Substitutions in a minibinder against the head to tail adaptor

The target was the head to tail adaptor, with this sequence: MTETERIRAALRISHTDADEEITQTIAAAKADMEAVGIRQQPEMDPLVMFCVELFCKSAFDFGGDKDWYQKRYRMLRDNMATMQKYQEGGVSGV

The starting minibinder was: SLLKEIMKMMANLIKKTFDIALDGNDDEESLEKLLSKIEKYLEKAFPDDPEEFEEFKEEIEEAIKNRDYDKLIEDLLKVYKEVFN

Backbone model:
């Protein structure tokens, strides 16, 4: 299962018409996480994927709760930045 | 590996906690089931350290009692950091 497929399922979308937007939103979430010091992980990390899910649910206003998801995304992101695993992960290619 | 297993357990608990917080469906039975799962996470993190187990369990029980789900998430992450940071 790809990251886009996992996020599409989390958004409860049954078709692929939004997949390009989902893919771009995943990339935006990861870029924002890198900006606060969360290093790229070499595998599908479960906490990274959940953080991405919160970002995407905010971006798509899932259930009308965009502000709730944005606040929790930022809380989880900021806590992850304090975890040694995410300070020493993969090498940023940018 | 132990790290991957603990990461999966922690991520699942964080997800369940956010689901409860968003839905507002936090009756005592639901929270006791969540605490039971958190105790399994603590057992995995501190198999030979009953003092750390009990300190975290007490802090987590207080967060649940107060319905402080943001603190609960922070406590779950703090367990990970205690083991691996």
């Amino acid at each position: 299962m790809t990251e886009t497929e996992r996020i599409r399922a989390a958004l409860r979308i049954s078709h692929t018409d939004a997949d390009e937007e989902i893919t771009q939103t995943i990339a935006a979430a990861k870029a924002d996480m890198e900006a606060v010091g969360i290093r790229q992980q070499p595998e599908m990390d479960p906490l990274v994927m959940f953080c991405v899910e919160l970002f995407c649910k905010s971006a798509f206003d899932f259930g009308g709760d965009k502000d709730w998801y944005q606040k929790r995304y930022r809380m989880l992101r900021d806590n992850m930045a304090t975890m040694q695993k995410y300070q020493e992960g993969g090498v940023s290619g940018v | 590996s132990l790290l991957k297993e603990i990461m999966k357990m922690m991520a699942n608990l964080i997800k369940k906690t956010f689901d409860i917080a968003l839905d507002g469906n936090d009756d005592e039975e639901s929270l006791e089931k969540l605490l039971s799962k958190i105790e399994k996470y603590l057992e995995k993190a501190f198999p030979d350290d009953p003092e750390e187990f009990e300190e975290f369990k007490e802090e987590i029980e207080e967060a649940i009692k107060n319905r402080d789900y943001d603190k609960l998430i922070e406590d779950l992450l703090k367990v990970y950091k205690e083991v691996f940071n």

All structures and effects described here were computed from models of the complex and its interface, and none was measured.

The first variant was K4F/D70P. Binder K4 had no consistent target contact, while D70, in helix 4, formed a salt bridge with target R72 and lay against M75. The pair was computed to be strongly unfavorable. F4 reached target P46, but P70 only grazed R72 and M75. Proline removes both the charge and a backbone hydrogen bond donor, a plausible cost, although F4 may have contributed.

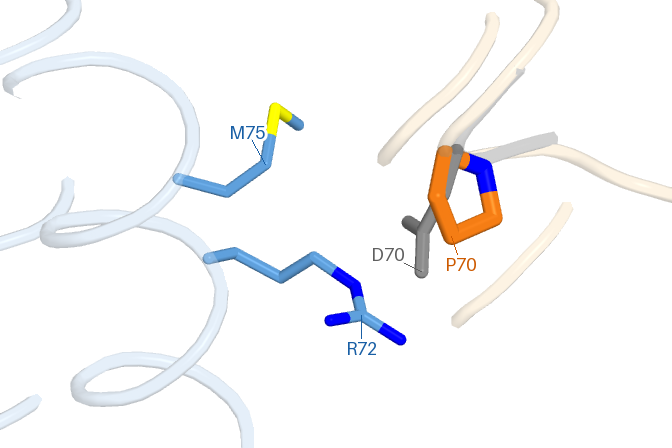
D70P beside target R72 and M75, with the old side chain in gray, the new one in orange and target residues in blue. The close-ups each come from a single predicted structure, whose polar contacts are dashed; only those that persist from model to model count as bonds in the text.

M7I changed a helix 1 methionine that rested against target L47 and K85. It was predicted to strengthen binding and was adopted into the parent sequence, the best design so far. I7 met target P46 and K85, and binder L3 also reached K85. A shorter, less flexible hydrophobic side chain may have suited the proline ring and the nonpolar stem of the lysine.

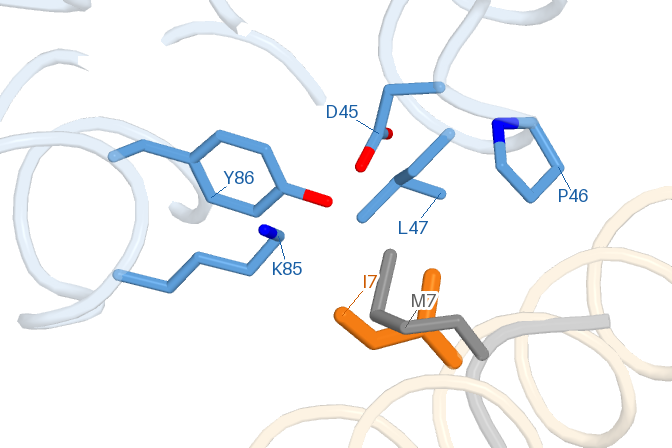
M7I among target D45, P46, L47, K85 and Y86.

D70L replaced the binder aspartate that paired with target R72 and touched M75. On its own, this substitution was computed to be unfavorable. Leucine still reached both residues but could not form the salt bridge, and binder F18 lost contact with target M75. The position appeared to need charge pairing more than added nonpolar surface.

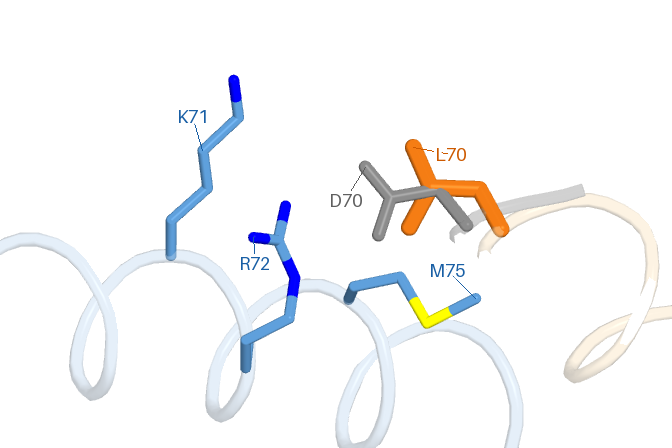
D70L with target K71, R72 and M75.

L3E/K8A/N12E altered helix 1, where L3 lay against target K85, K8 skimmed target P46 and N12 had no regular partner. Binding was predicted to strengthen, and all three substitutions joined the parent sequence. Their own contacts changed little, but binder Y80 gained a hydrogen bond to the target K85 backbone, and binder L22 regained a contact with target Y69. Glutamate near a lysine may have helped, though no single substitution could be credited.

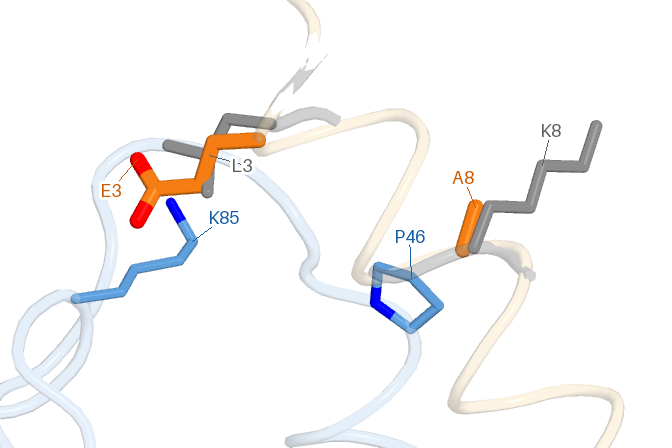
L3E and K8A near target K85 and P46.

I7Q put an amide in place of the binder isoleucine, which in this parent sequence leaned on target K85. The prediction was for much weaker binding. Q7 hydrogen bonded to target D45 and Y86 and touched P46, but binder E3 lost target K85, and a salt bridge between binder K4 and target E43 disappeared. The new bonds probably failed to repay the cost of burying a polar group and disturbing its neighbors.

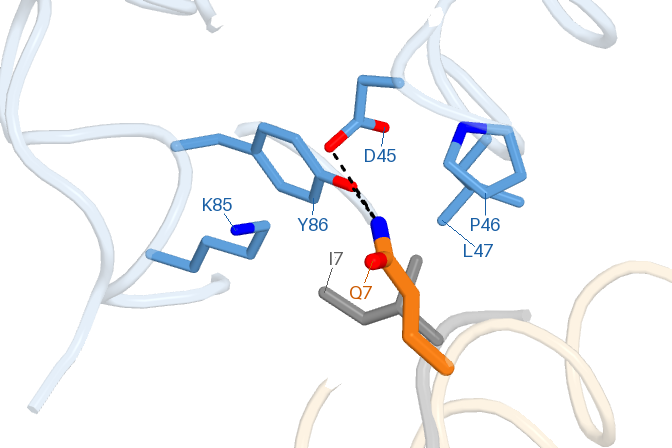
I7Q surrounded by target D45, P46, L47, K85 and Y86.

In helix 4, K81V removed a lysine that hydrogen bonded to target N79 and T82 and contacted M83. The substitution was computed to be about neutral and was not kept. Valine only brushed T82 and M83. The lost bonds apparently added little, perhaps because water can satisfy such groups equally well.

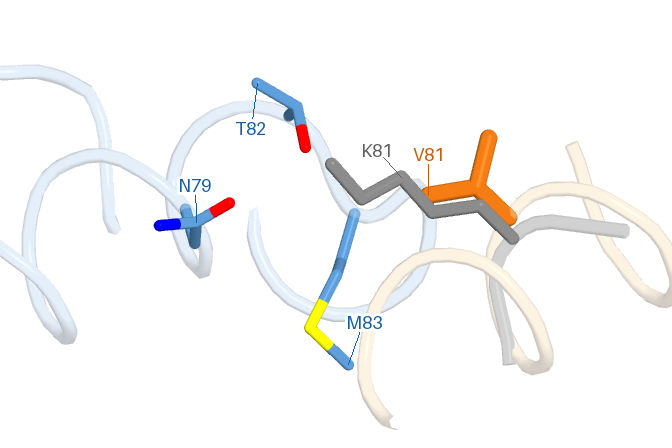
K81V alongside target N79, T82 and M83.

Next came I7L/I14V/E59L. In helix 1, I7 touched target K85 and I14 touched target F50, while E59 in helix 3 had no lasting target contact. Predicted binding was essentially unchanged, and the parent sequence stayed. L7 contacted target P46 and K85, and V14 still met F50. Both substitutions preserved aliphatic character, which probably explains the tolerance, although opposing effects could have canceled.

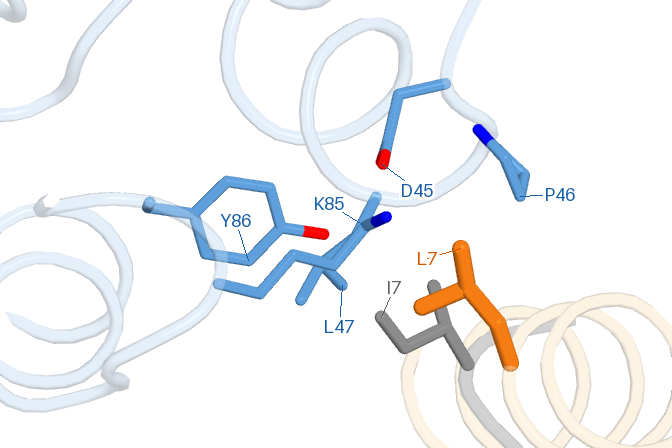
I7L near target D45, P46, L47, K85 and Y86.

K4D/L22N changed opposite ends of helix 1, where K4 paired with target E43 and L22 sat against target D65, W68 and Y69. This combination was computed to make little difference and was set aside. D4 formed a salt bridge with target K85 instead, while N22 hydrogen bonded to D65 and kept W68. Each position found an alternative partner, which may have offset what it lost.

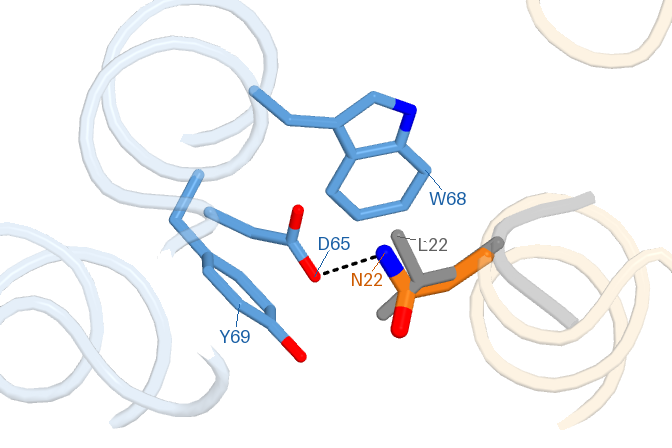
L22N next to target D65, W68 and Y69.

I14Q/F18L/L22A involved a stretch of helix 1 in which I14 met target F50, F18 nestled among target F50, L54, W68, R72 and M75, and L22 reached target D65, W68 and Y69. Together the substitutions were predicted to weaken binding. Q14 stayed against F50, but L18 lost M75 and A22 retained only W68. Thinner hydrophobic coverage of this aromatic-rich surface was the likely cause, though the loss could not be assigned to one position.

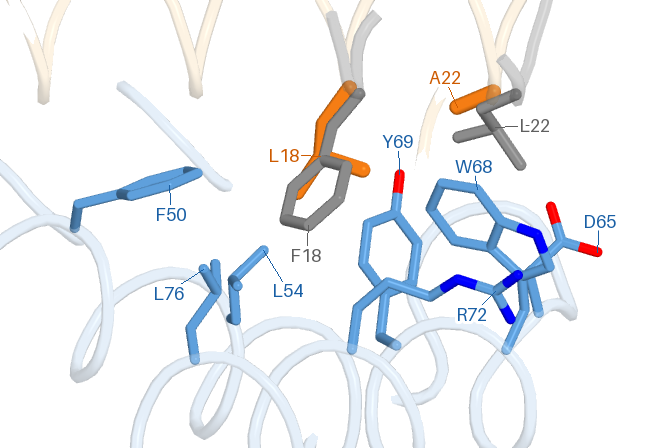
F18L and L22A with target F50, L54, D65, W68, Y69, R72 and L76.

In I7L/A8L/I14F, the original binder residues touched target K85, the edge of P46, and F50, respectively. The variant was computed to be unfavorable. Yet its contacts spread: L7 added target P46 and L47, L8 settled against P46, and F14 added L47 and L76. Meanwhile binder E3, A11 and K15 lost target K85, L47 and F50, respectively. The added bulk may have shifted the helix away from its better fit.

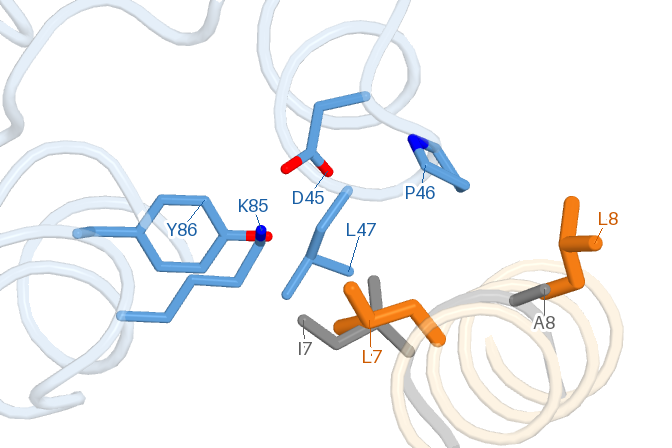
I7L and A8L near target D45, P46, L47, K85 and Y86.

E3W/L77A replaced the helix 1 glutamate beside target K85 and a helix 4 leucine that contacted target L76 and N79. A large loss of binding was predicted. W3 found no stable partner, and A77 kept N79 but no longer reached L76. Alanine may have left a gap at the interface, but the tryptophan could also have been responsible.

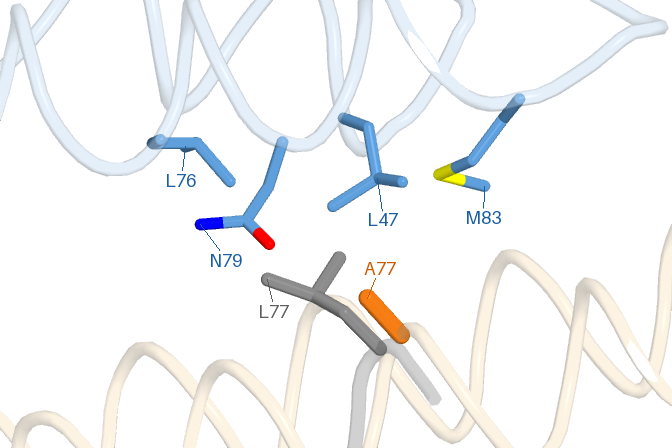
L77A with target L47, L76, N79 and M83.

K15R/K78Q/Y80F followed. Binder K15 lay along target F50, K78 made no regular contact, and Y80 touched target M83 while hydrogen bonding to the K85 backbone. The computed effect was negligible, so none was retained. R15 kept F50 and paired with target E53, but also approached the like charge of K57. F80 lacked the hydroxyl for the hydrogen bond yet contacted M83 and K85. Gains and losses may have balanced.

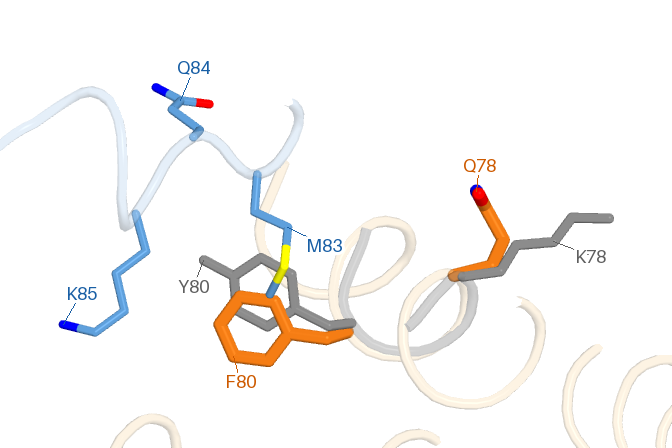
Y80F and K78Q near target M83, Q84 and K85.

I73Q/N85H changed a helix 4 isoleucine resting on target M75 and the binder's terminal asparagine, which hydrogen bonded to the backbone of target T82 and Q84. This pair was predicted to weaken binding sharply. Q73 made only glancing contact with M75 and L76, as did H85 with Q84, and binder F18 lost M75. Either the lost hydrophobic contact or the lost backbone bonds could have been decisive, and new salt bridges elsewhere did not compensate.

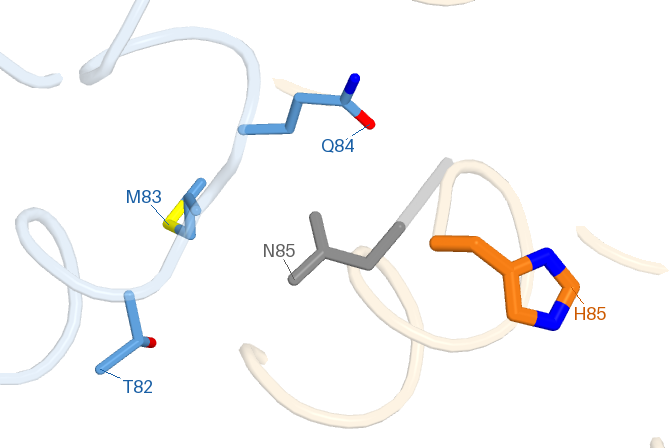
N85H beside target T82, M83 and Q84.

E3I exchanged the binder glutamate lying against target K85 for a branched hydrophobic residue. It was computed to be neither favorable nor unfavorable, and E3 remained. Isoleucine kept the K85 contact, suggesting that a negative charge was not required here. Binder Y80 lost its backbone hydrogen bond without evident cost.

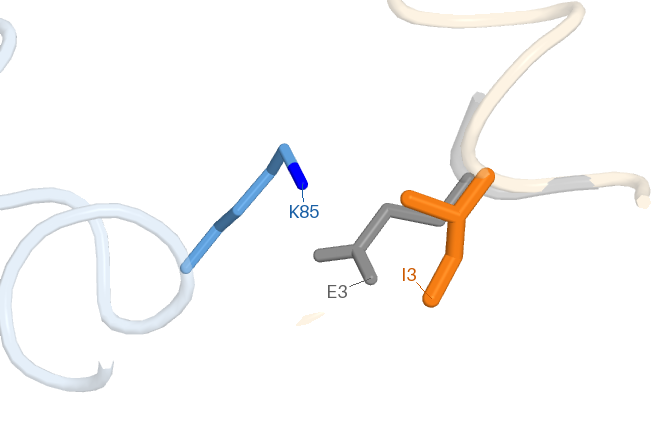
E3I next to target K85.

E3Y placed an aromatic ring at the same binder position, where glutamate touched target K85. The substitution was computed to be highly unfavorable. Like tryptophan earlier, tyrosine made no consistent target contact, suggesting that large rings fit poorly here. The Y80 hydrogen bond also vanished, but it had done so with E3I too, and the contacts did not fully explain so large an effect.

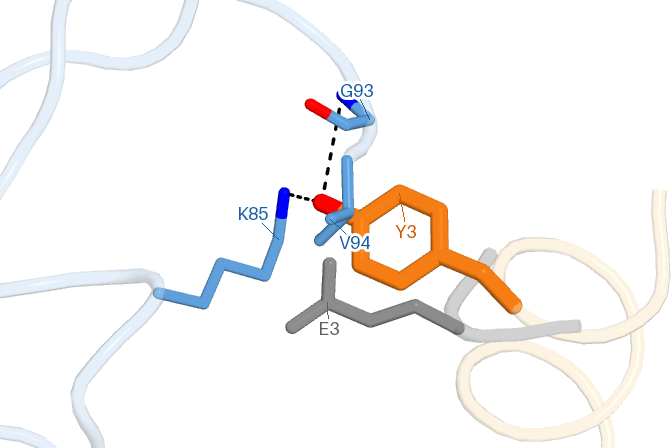
E3Y with target K85, G93 and V94.

V79A shortened a binder residue in helix 4 that had no persistent target contact. Predicted binding hardly moved, and the valine was kept. Alanine likewise made no contact, consistent with a position outside the interface. Elsewhere, binder I7 gained target Y86 and Y80 again lost its hydrogen bond.

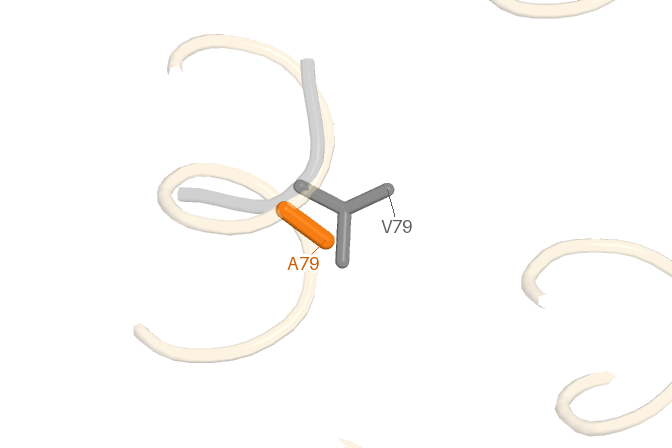
V79A, with no target residue close enough to be drawn.

A8G removed the methyl group of a helix 1 alanine that only skimmed target P46. No appreciable effect was computed, and alanine stayed in the parent sequence. Glycine remained just as marginal to P46, so this side chain probably contributed little to the interface.

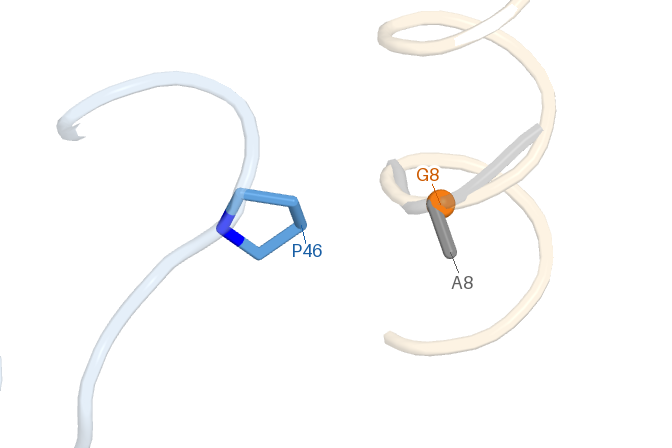
A8G near target P46.

M10L/A11Y changed adjacent helix 1 residues: M10 grazed target L47 and M83, and A11 sat against target P46 and L47. The pair was computed to be favorable and was carried forward. L10 made firmer contact with L47, while Y11 kept P46 and L47 and extended to F50. Binder I7 also gained target L47 and Y86, and binder L77 gained M83. Fuller coverage of this hydrophobic patch probably helped, although neither substitution was tried alone.

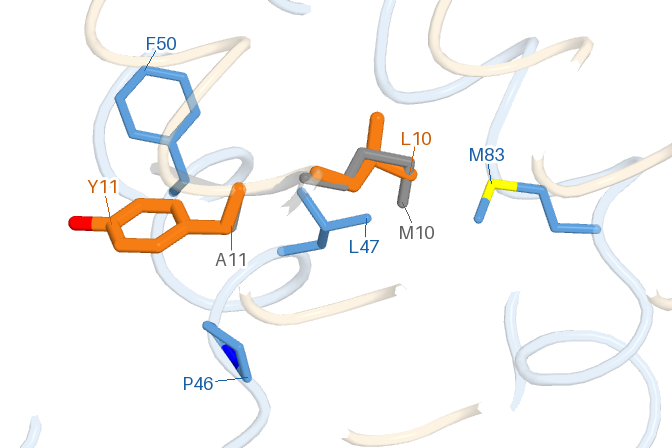
A11Y and M10L with target P46, L47, F50 and M83.

D70P/Y80F combined two helix 4 substitutions. D70 paired with target R72 and touched M75, while Y80 contacted target M83 and hydrogen bonded to the K85 backbone. Weaker binding was predicted, so the parent sequence stood. P70 lost the salt bridge and scarcely reached M75, whereas F80 lay against M83 and K85. Since Y80F had appeared in a neutral variant and every variant replacing D70 had fared worse, the proline was the likelier cause.

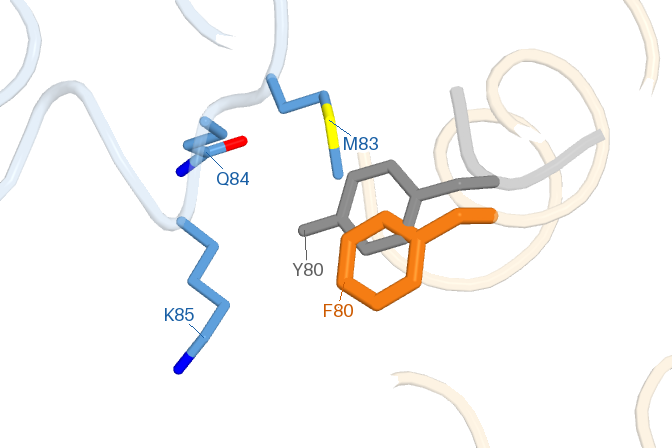
Y80F beside target M83, Q84 and K85.

The best design overall carried L3E/M7I/K8A/M10L/A11Y/N12E, was predicted to bind far better than the starting minibinder, and had a confidently modelled interface. Its sequence was: SLEKEIIAMLYELIKKTFDIALDGNDDEESLEKLLSKIEKYLEKAFPDDPEEFEEFKEEIEEAIKNRDYDKLIEDLLKVYKEVFN

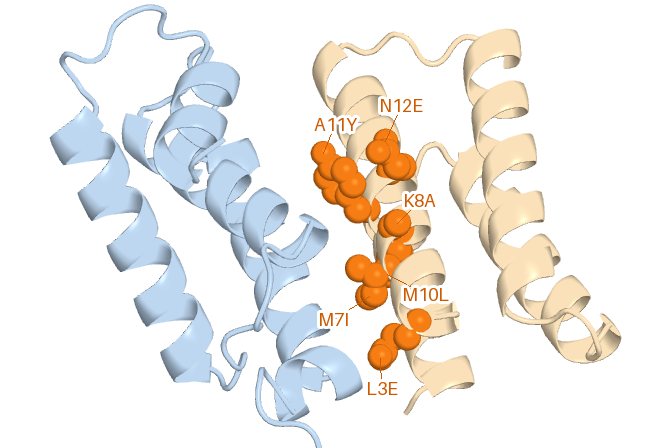
The final complex, with the target in pale blue, the binder in pale orange and side chains that differ from the start as orange spheres.

The predictions favored a close hydrophobic fit between binder helix 1 and target P46, L47 and F50. Isoleucine at position 7 had direct support, and leucine at 10 with tyrosine at 11 helped as a pair. They also favored keeping an aliphatic residue at binder position 14 and F18 among target F50, L54, W68, R72 and M75, though this evidence came from combined substitutions. Binder position 22 tolerated asparagine in one combination.

Along helix 4, the predictions favored aspartate at binder position 70, paired with target R72. Less directly, they supported hydrophobic I73 and L77 against target M75 and L76, an aromatic ring at 80 against target M83, and terminal N85 bonded to the target backbone. The hydrogen bonds of binder Y80 and K81 appeared dispensable, and position 3 accepted glutamate or isoleucine beside target K85. The changes to avoid, by these predictions, were large aromatic residues at binder position 3, glutamine at 7, leucine or proline at 70, and added bulk at 8 and 14 together with I7L.